# Fitting a nanobody to a bacterial cold-shock protein

The target was a bacterial cold-shock protein, a small β-barrel that binds single-stranded nucleic acids. The site was a sheet of exposed aromatic side chains bordered by charged residues.

Target sequence: MATGTVKKSFFREKGYGFIAPDDAPENASKSDVFVHFSAIQMDGYKSLDEGDRVEYEMGPGKKPGETQAINVRKIG

Starting nanobody (VHH): EVQLVESGGGLVQPGRSLTLSCAASGFTDDILFMGWYRQAPGKQRELVAAIALEYIKYADSVKGRFTISRDNAKNSIYLQMNSLRPEDTALYYCAAADDANSTKDYWGQGTQVTVSS

Backbone model:
């Protein structure tokens, strides 16, 4: 289980967003983790807002060394 | 130079079908996102259908009638529009974003779809 903050939210416009992991270097966009809205664990419309705190699991991305978030849920 | 070229628009009668195509070129990185948007006169542009990585999203108003598909080898997406209604009349835009700069969108010039008797 990892924790982070939603850095970019395009959920309404594009259906995805990015999480800045808590343990990443500040402003390191390479560390941002892709999250598709379908990976969000919530009832109703699945969306996250910029600044939301989240708990998530790291999953494999499309390319070696890439990752994406799965089982994403808001904290607090 | 990044370029998105839409095609397939036209004038059709209600209940008929159209297929839109969008070909992307000039990207130096993998394409993260491609999608279809539409804008009717006097209205805000809205998402119609999109693919991000391999996940698909549809606007509620088109679910069950429209289908998006992608040909990764050609960096192209398609929008099959069935059971067209007059309210689907709009300028349809293709948009894309690459992996290197997911905050910058590239847009095509649009293709007009008019559904009218």
């Amino acid at each position: 289980m990892a924790t982070g903050t939603v850095k970019k939210s395009f959920f309404r416009e594009k259906g995805y967003g990015f999480i800045a992991p808590d343990d990443a270097p500040e402003n390191a966009s390479k560390s941002d983790v892709f999250v598709h809205f379908s990976a969000i664990q919530m009832d109703g419309y699945k969306s996250l807002d910029e600044g939301d705190r989240v708990e998530y699991e790291m999953g494999p991305g499309k390319k070696p060394g890439e990752t994406q978030a799965i089982n994403v849920r808001k904290i607090g | 130079e990044v370029q998105l070229v839409e095609s397939g628009g036209g004038l059709v009668q209600p209940g008929r079908s159209l297929t839109l195509s969008c070909a992307a070129s000039g990207f130096t990185d993998d394409i993260l996102f491609m999608g279809w948007y539409r804008q009717a006169p006097g209205k805000q542009r809205e998402l119609v259908a999109a693919i991000a990585l391999e996940y698909i999203k549809y606007a509620d108003s088109v679910k069950g009638r429209f289908t998006i598909s992608r040909d990764n080898a050609k960096n192209s997406i398609y929008l099959q529009m069935n059971s067209l209604r007059p309210e689907d009349t709009a300028l349809y835009y293709c948009a894309a974003a690459d992996d290197a700069n997911s905050t910058k969108d590239y847009w095509g010039q649009g293709t007009q779809v008019t559904v009218s008797s």

All structures and effects came from computation, not from experiment. Residues were numbered sequentially along each chain, without an antibody scheme. Each step mutated the best nanobody so far, called the baseline.

## 1. A50V

A50, in CDR2, had no lasting contact with the target. The prediction for A50V: a worse binder. No reliable pose emerged, and the contacts did not explain why.

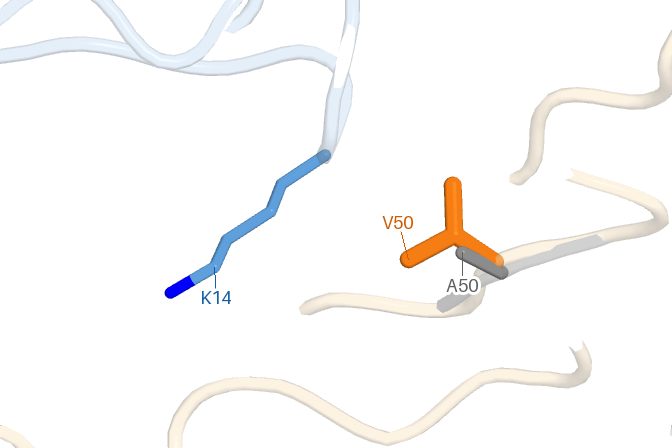
A50V overlaid on the baseline pose, with the old side chain gray, the new one orange and target K14 blue. The close-ups each come from a single predicted structure, whose polar contacts are dashed; a bond that most other predictions lack is treated as absent in the text.

## 2. F33Y

F33, in CDR1, lay against target K14 and Y16. With F33Y in place, predicted binding fell. The variant could not be placed confidently; perhaps the site could not accommodate the added hydroxyl.

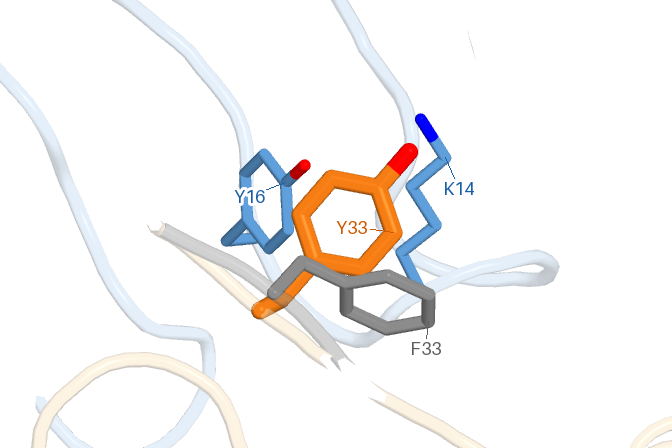
F33Y overlaid on the baseline pose, beside target K14 and Y16.

## 3. L53R+S102Y

L53, in CDR2, touched target F34 and K62, while S102, in CDR3, grazed target K8 and F10. Once L53R+S102Y was in the sequence, predicted affinity was higher, and this became the baseline.

R53 still touched target F34, formed a salt bridge with E66 and hydrogen-bonded to the T67 backbone. Y102 covered target K8, F10, F18 and D32, hydrogen-bonding to the last. Both plausibly helped by combining packing with polar bonds, but their shares were not separated.

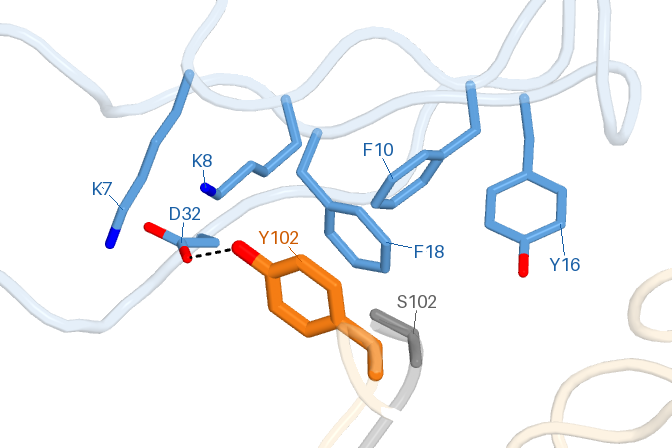
S102Y among target K8, F10, F18 and D32.

## 4. D30N

D30, in CDR1, formed a salt bridge with target K63. If D30N was made, the nanobody was expected to bind about equally well, so the baseline stood. N30 only brushed that lysine, suggesting that the bridge contributed little.

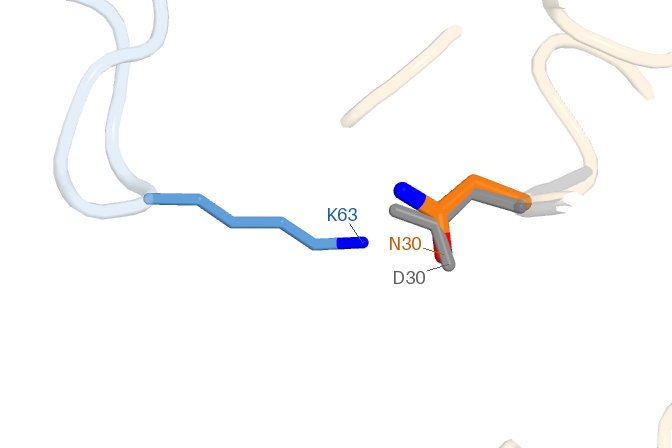
D30N beside target K63.

## 5. D99R

D99, in CDR3, sat near another negative charge, target E66. The prediction for D99R: a better binder, which became the baseline. R99 rested on target F18 and hydrogen-bonded to the backbone of S29, K30 and D32. It probably both relieved repulsion and reached carbonyls with its long, donor-rich side chain.

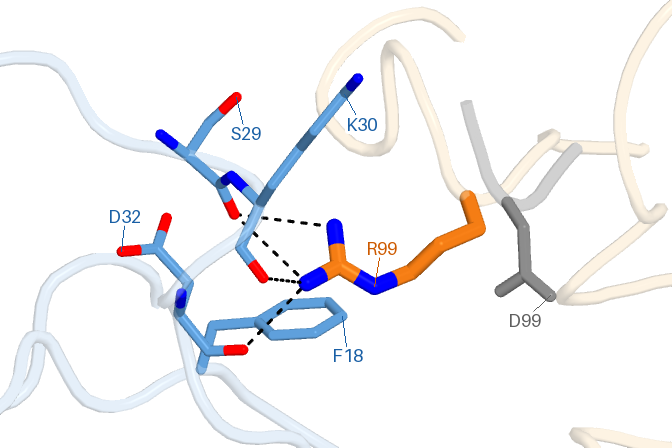
D99R with target F18, S29, K30 and D32.

## 6. Y55K+T103L

Y55, in CDR2, contacted target F34 and H36 and hydrogen-bonded to Q68; T103, in CDR3, touched target K8. With Y55K+T103L in place, modelled binding fell sharply. No dependable pose remained. Lost aromatic packing was a possible cause, though neither mutation was tested alone.

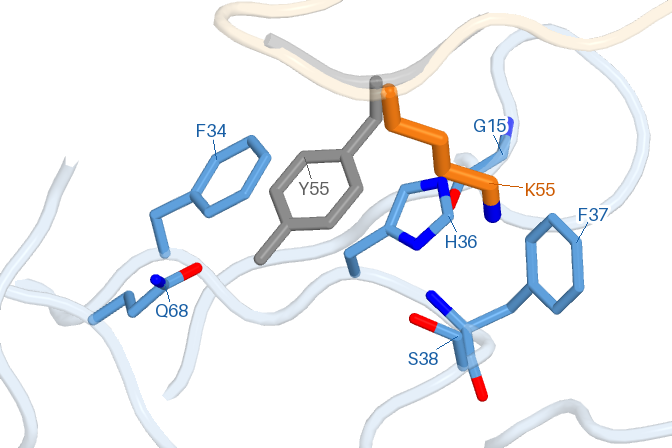
Y55K overlaid on the baseline pose, near target F34, H36 and Q68.

## 7. Y102R

Y102 spanned target K8, F10, F18 and D32. Once Y102R was in the sequence, computed affinity was lower. R102 touched target F18, formed a salt bridge with D32 and bonded to the S29 backbone, but left K8 and F10. Binder R99 lost its hold on target F18, S29 and K30, so the arginines may have competed for one patch.

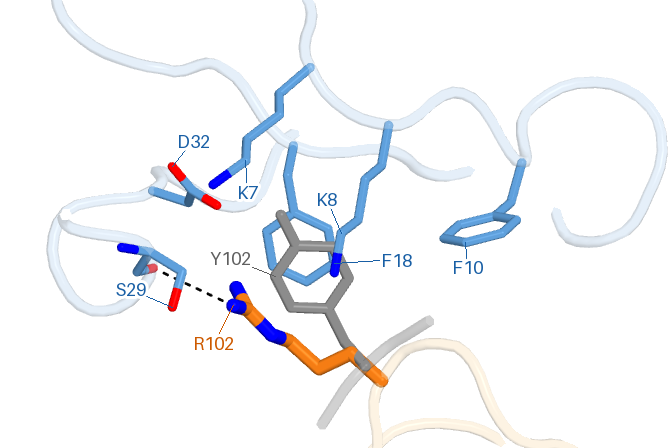
Y102R with target F10, F18, S29 and D32.

## 8. F33W+Y102D

F33 leaned on target K14 and Y16, and Y102 on the patch around target F18 and D32. If F33W+Y102D was made, the nanobody was predicted to bind far worse. Its placement was uncertain. Tryptophan may have crowded its site, or aspartate may have repelled target D32.

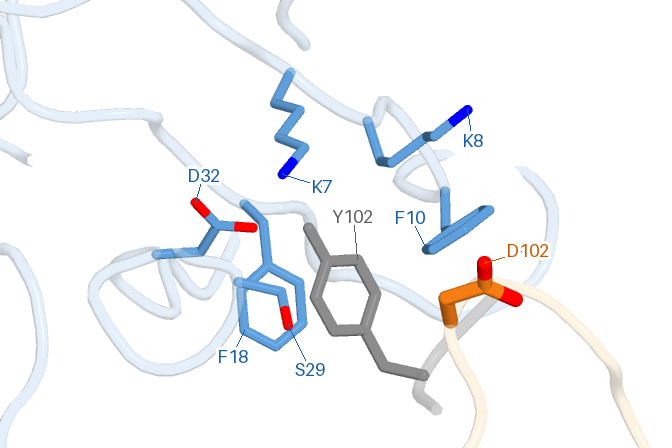
Y102D overlaid on the baseline pose, near target F10, F18 and D32.

## 9. R53L+R99Y

R53 engaged target F34, E66 and T67, and R99 held target F18 and nearby backbone. The prediction for R53L+R99Y: a much worse binder. L53 touched target F34 and K62, while Y99 merely skimmed target F18 and F34. Losing the polar bonds of both arginines was the likely cost.

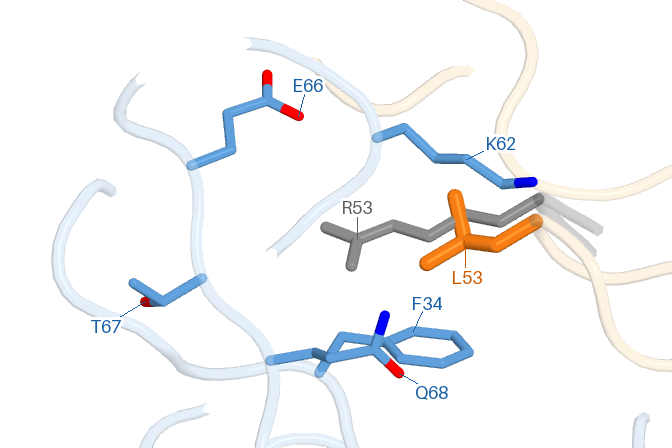
R53L with target F34, K62, E66 and T67.

## 10. A97E

A97, in CDR3, lightly touched target K14. With A97E in place, predicted binding fell. E97 gained a salt bridge to target K14 and a hydrogen bond to Y16, but binder R99 lost target S29 and binder Y102 lost target F10. The larger side chain may have unsettled its own loop.

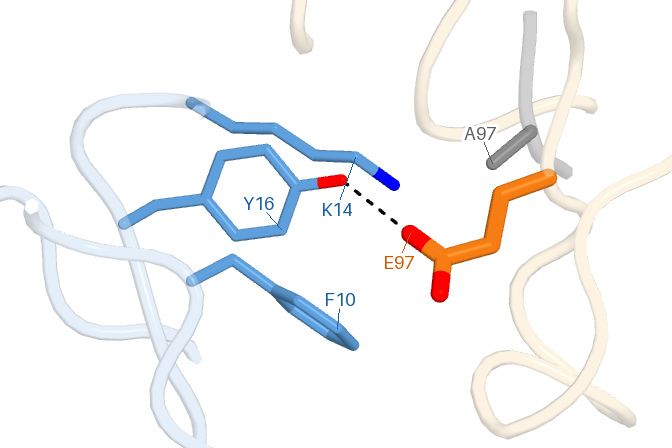
A97E near target F10, K14 and Y16.

## 11. R53K

R53 lay on target F34 while bonding to E66 and T67. Once R53K was in the sequence, expected affinity was far lower. K53 touched only target H36. Positive charge alone seemed insufficient, perhaps because lysine lacks arginine's flat, multiply hydrogen-bonding tip.

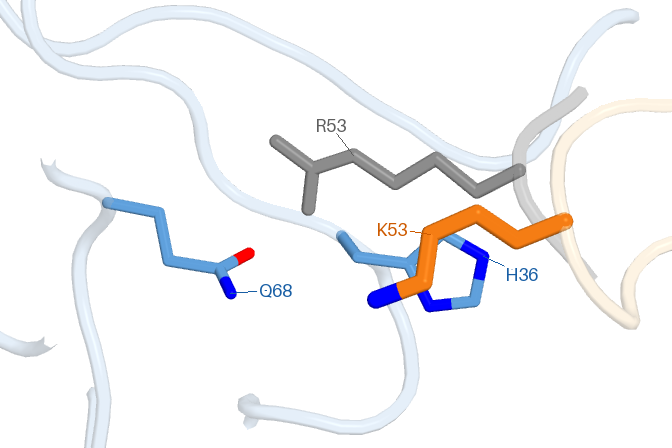
R53K near target H36 and Q68, with the baseline overlaid on the variant's pose.

## 12. D105Q

D105, in CDR3, formed a salt bridge with target K14. If D105Q was made, the nanobody was expected to bind much worse. No trustworthy pose was found. Neutral glutamine could not preserve the charge pair, which may have anchored this edge of the interface.

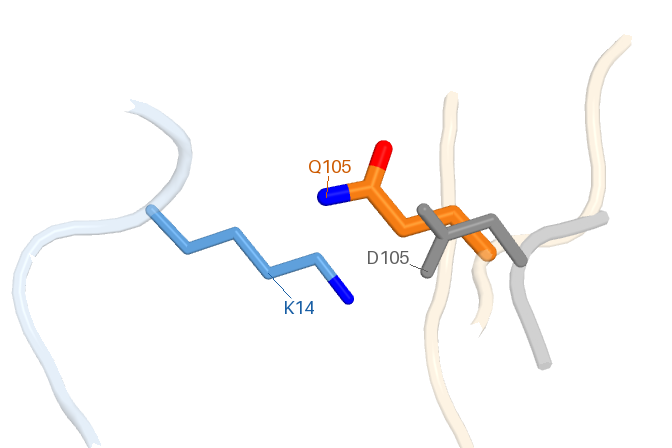
D105Q overlaid on the baseline pose, beside target K14.

## 13. R99F

R99 contacted target F18 and the backbone of S29, K30 and D32. The prediction for R99F: a far worse binder. F99 kept only the contact with target F18, suggesting that ring packing could not replace the hydrogen bonds.

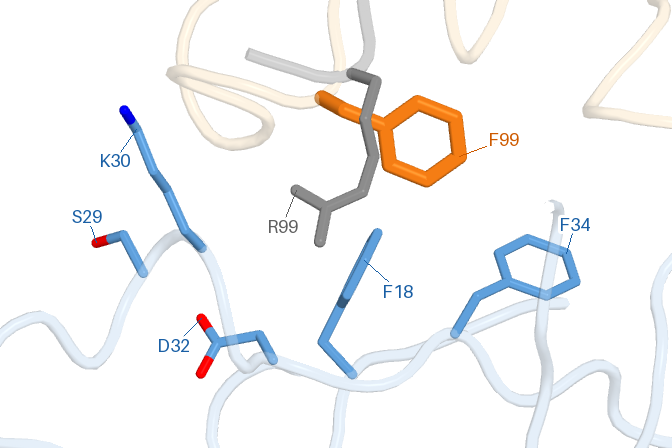
R99F with target F18, S29, K30 and D32.

## 14. L32I+A52R

L32, in CDR1, nestled among target Y16, F18 and F34; A52, in CDR2, touched target Y16 and F34. With L32I+A52R in place, computed binding dropped steeply. The pose was unresolved. Arginine's bulk or isoleucine's branching could have disrupted a close fit against the rings.

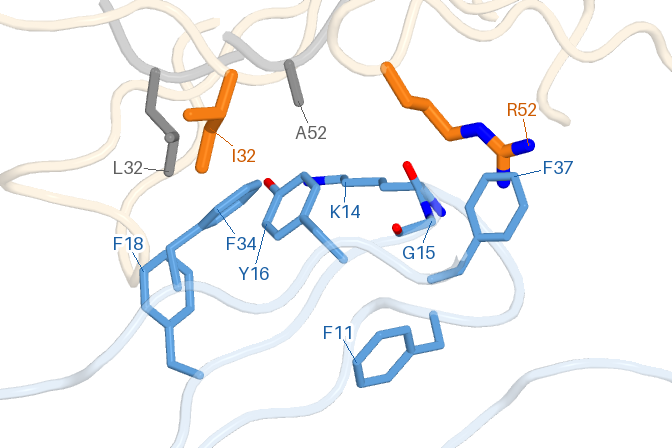
L32I+A52R near target Y16, F18 and F34.

## 15. F33W+D105E

F33 touched target K14 and Y16, and D105 paired with the same lysine. Once F33W+D105E was in the sequence, predicted affinity was much lower. The nanobody sat differently: W33 met target G59, P60 and T67, and E105 bonded to target G65, E66 and T67. One or both larger side chains may have fitted the original site poorly.

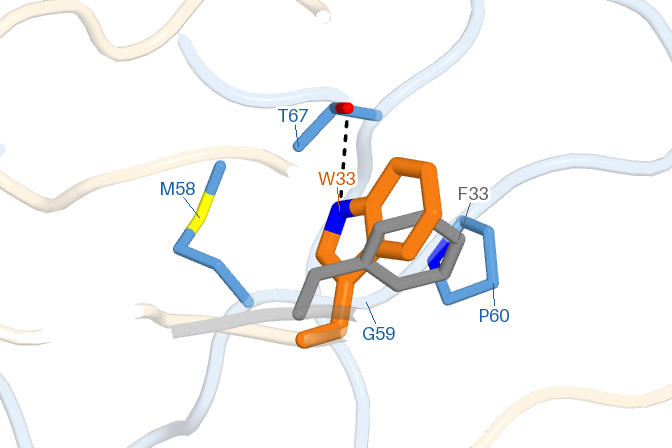
F33W near target G59, P60 and T67, with the baseline overlaid on the variant's pose.

## 16. F33E+Y55T

F33 rested on target K14 and Y16, and Y55 met target F34, H36 and Q68. If F33E+Y55T was made, the nanobody was predicted to bind far worse. It had no convincing pose, plausibly because both rings had been taken from an aromatic interface.

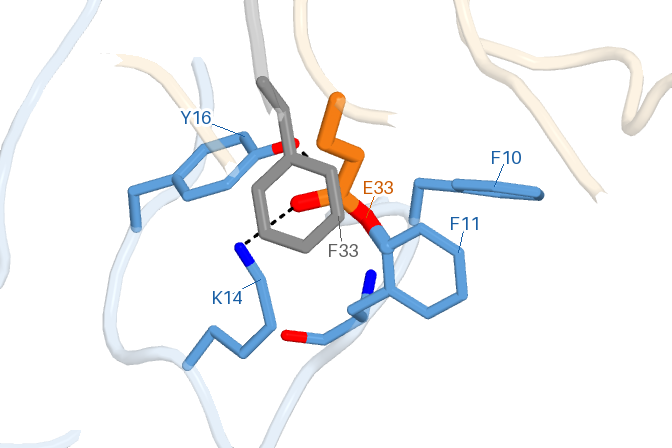
F33E near target F10, K14 and Y16.

## 17. Y102W

Y102 lay across target K8, F10 and F18 and hydrogen-bonded to D32. The prediction for Y102W: a much worse binder. W102 made no stable contact, and binder R99 lost its bonds to the target backbone. The indole was probably too bulky for this shared space.

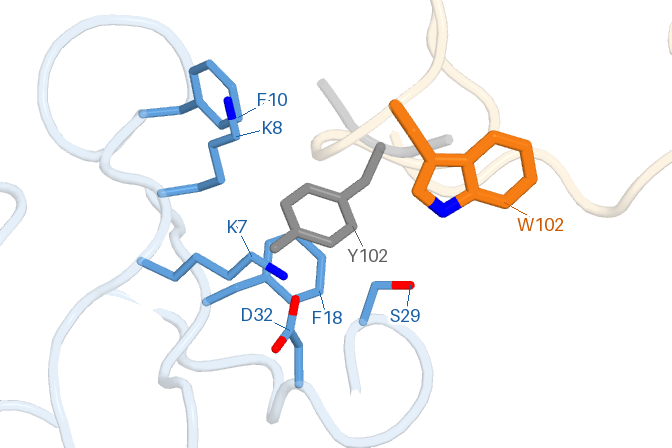
Y102W with target K8, F10, F18 and D32.

## 18. K57N+T103D

K57, in CDR2, touched target G15, and T103 touched target K8. With K57N+T103D in place, predicted binding rose, and both mutations were kept. N57 had no steady partner, while D103 stayed against target K8 and added a salt bridge. Binder framework residue Y37 gained contacts with target E13, although binder D105 also came near that like charge. The new bridge was a plausible reason for the gain, but neither mutation was isolated.

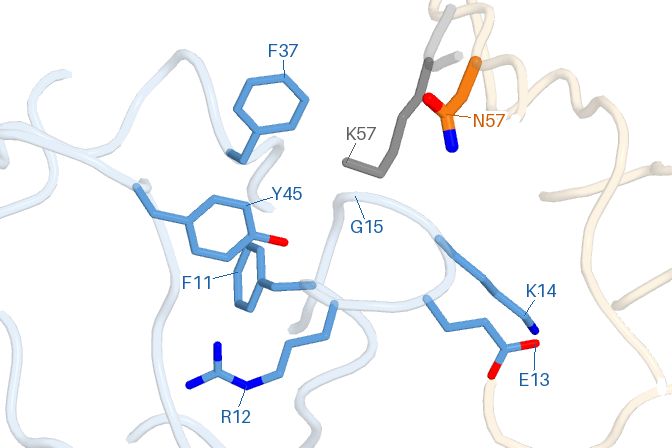
K57N near target E13, G15 and F37.

## What this target wanted from a binder

The best design carried L53R+K57N+D99R+S102Y+T103D. It was predicted to bind far better than the start, with moderate confidence in its modelled interface.

Final sequence: EVQLVESGGGLVQPGRSLTLSCAASGFTDDILFMGWYRQAPGKQRELVAAIAREYINYADSVKGRFTISRDNAKNSIYLQMNSLRPEDTALYYCAAADRANYDKDYWGQGTQVTVSS

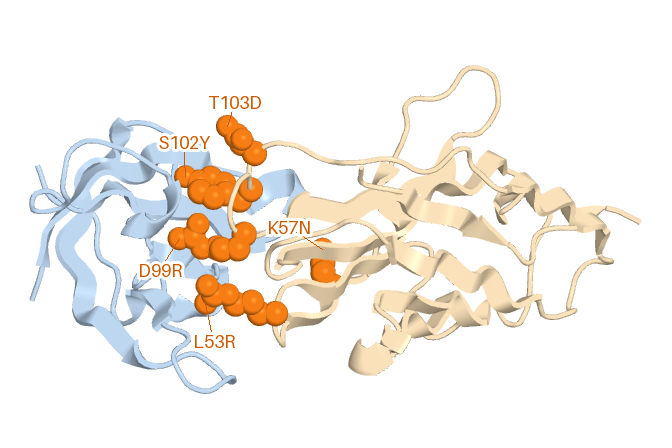
The final complex, with the target pale blue, the nanobody pale orange and side chains that differ from the start as orange spheres.

The predictions favored close nonpolar packing over target Y16, F18 and F34, supplied by binder L32, F33, a small A52 and Y55. Around that core, they favored arginine at binder position 53 for target E66 and T67, arginine at 99 for the target backbone at S29, K30 and D32, and tyrosine at 102 for target F10, F18 and D32. Aspartate suited binder position 105, opposite target K14, and probably 103, opposite target K8. The charge at binder position 30 seemed dispensable.

The predictions disfavored enlarging binder A50 or A97, neutralizing D105, or trading R99 for a ring. Even the conservative-looking F33Y, R53K and Y102W were changes to avoid, as were new salt bridges that came at the expense of neighboring contacts.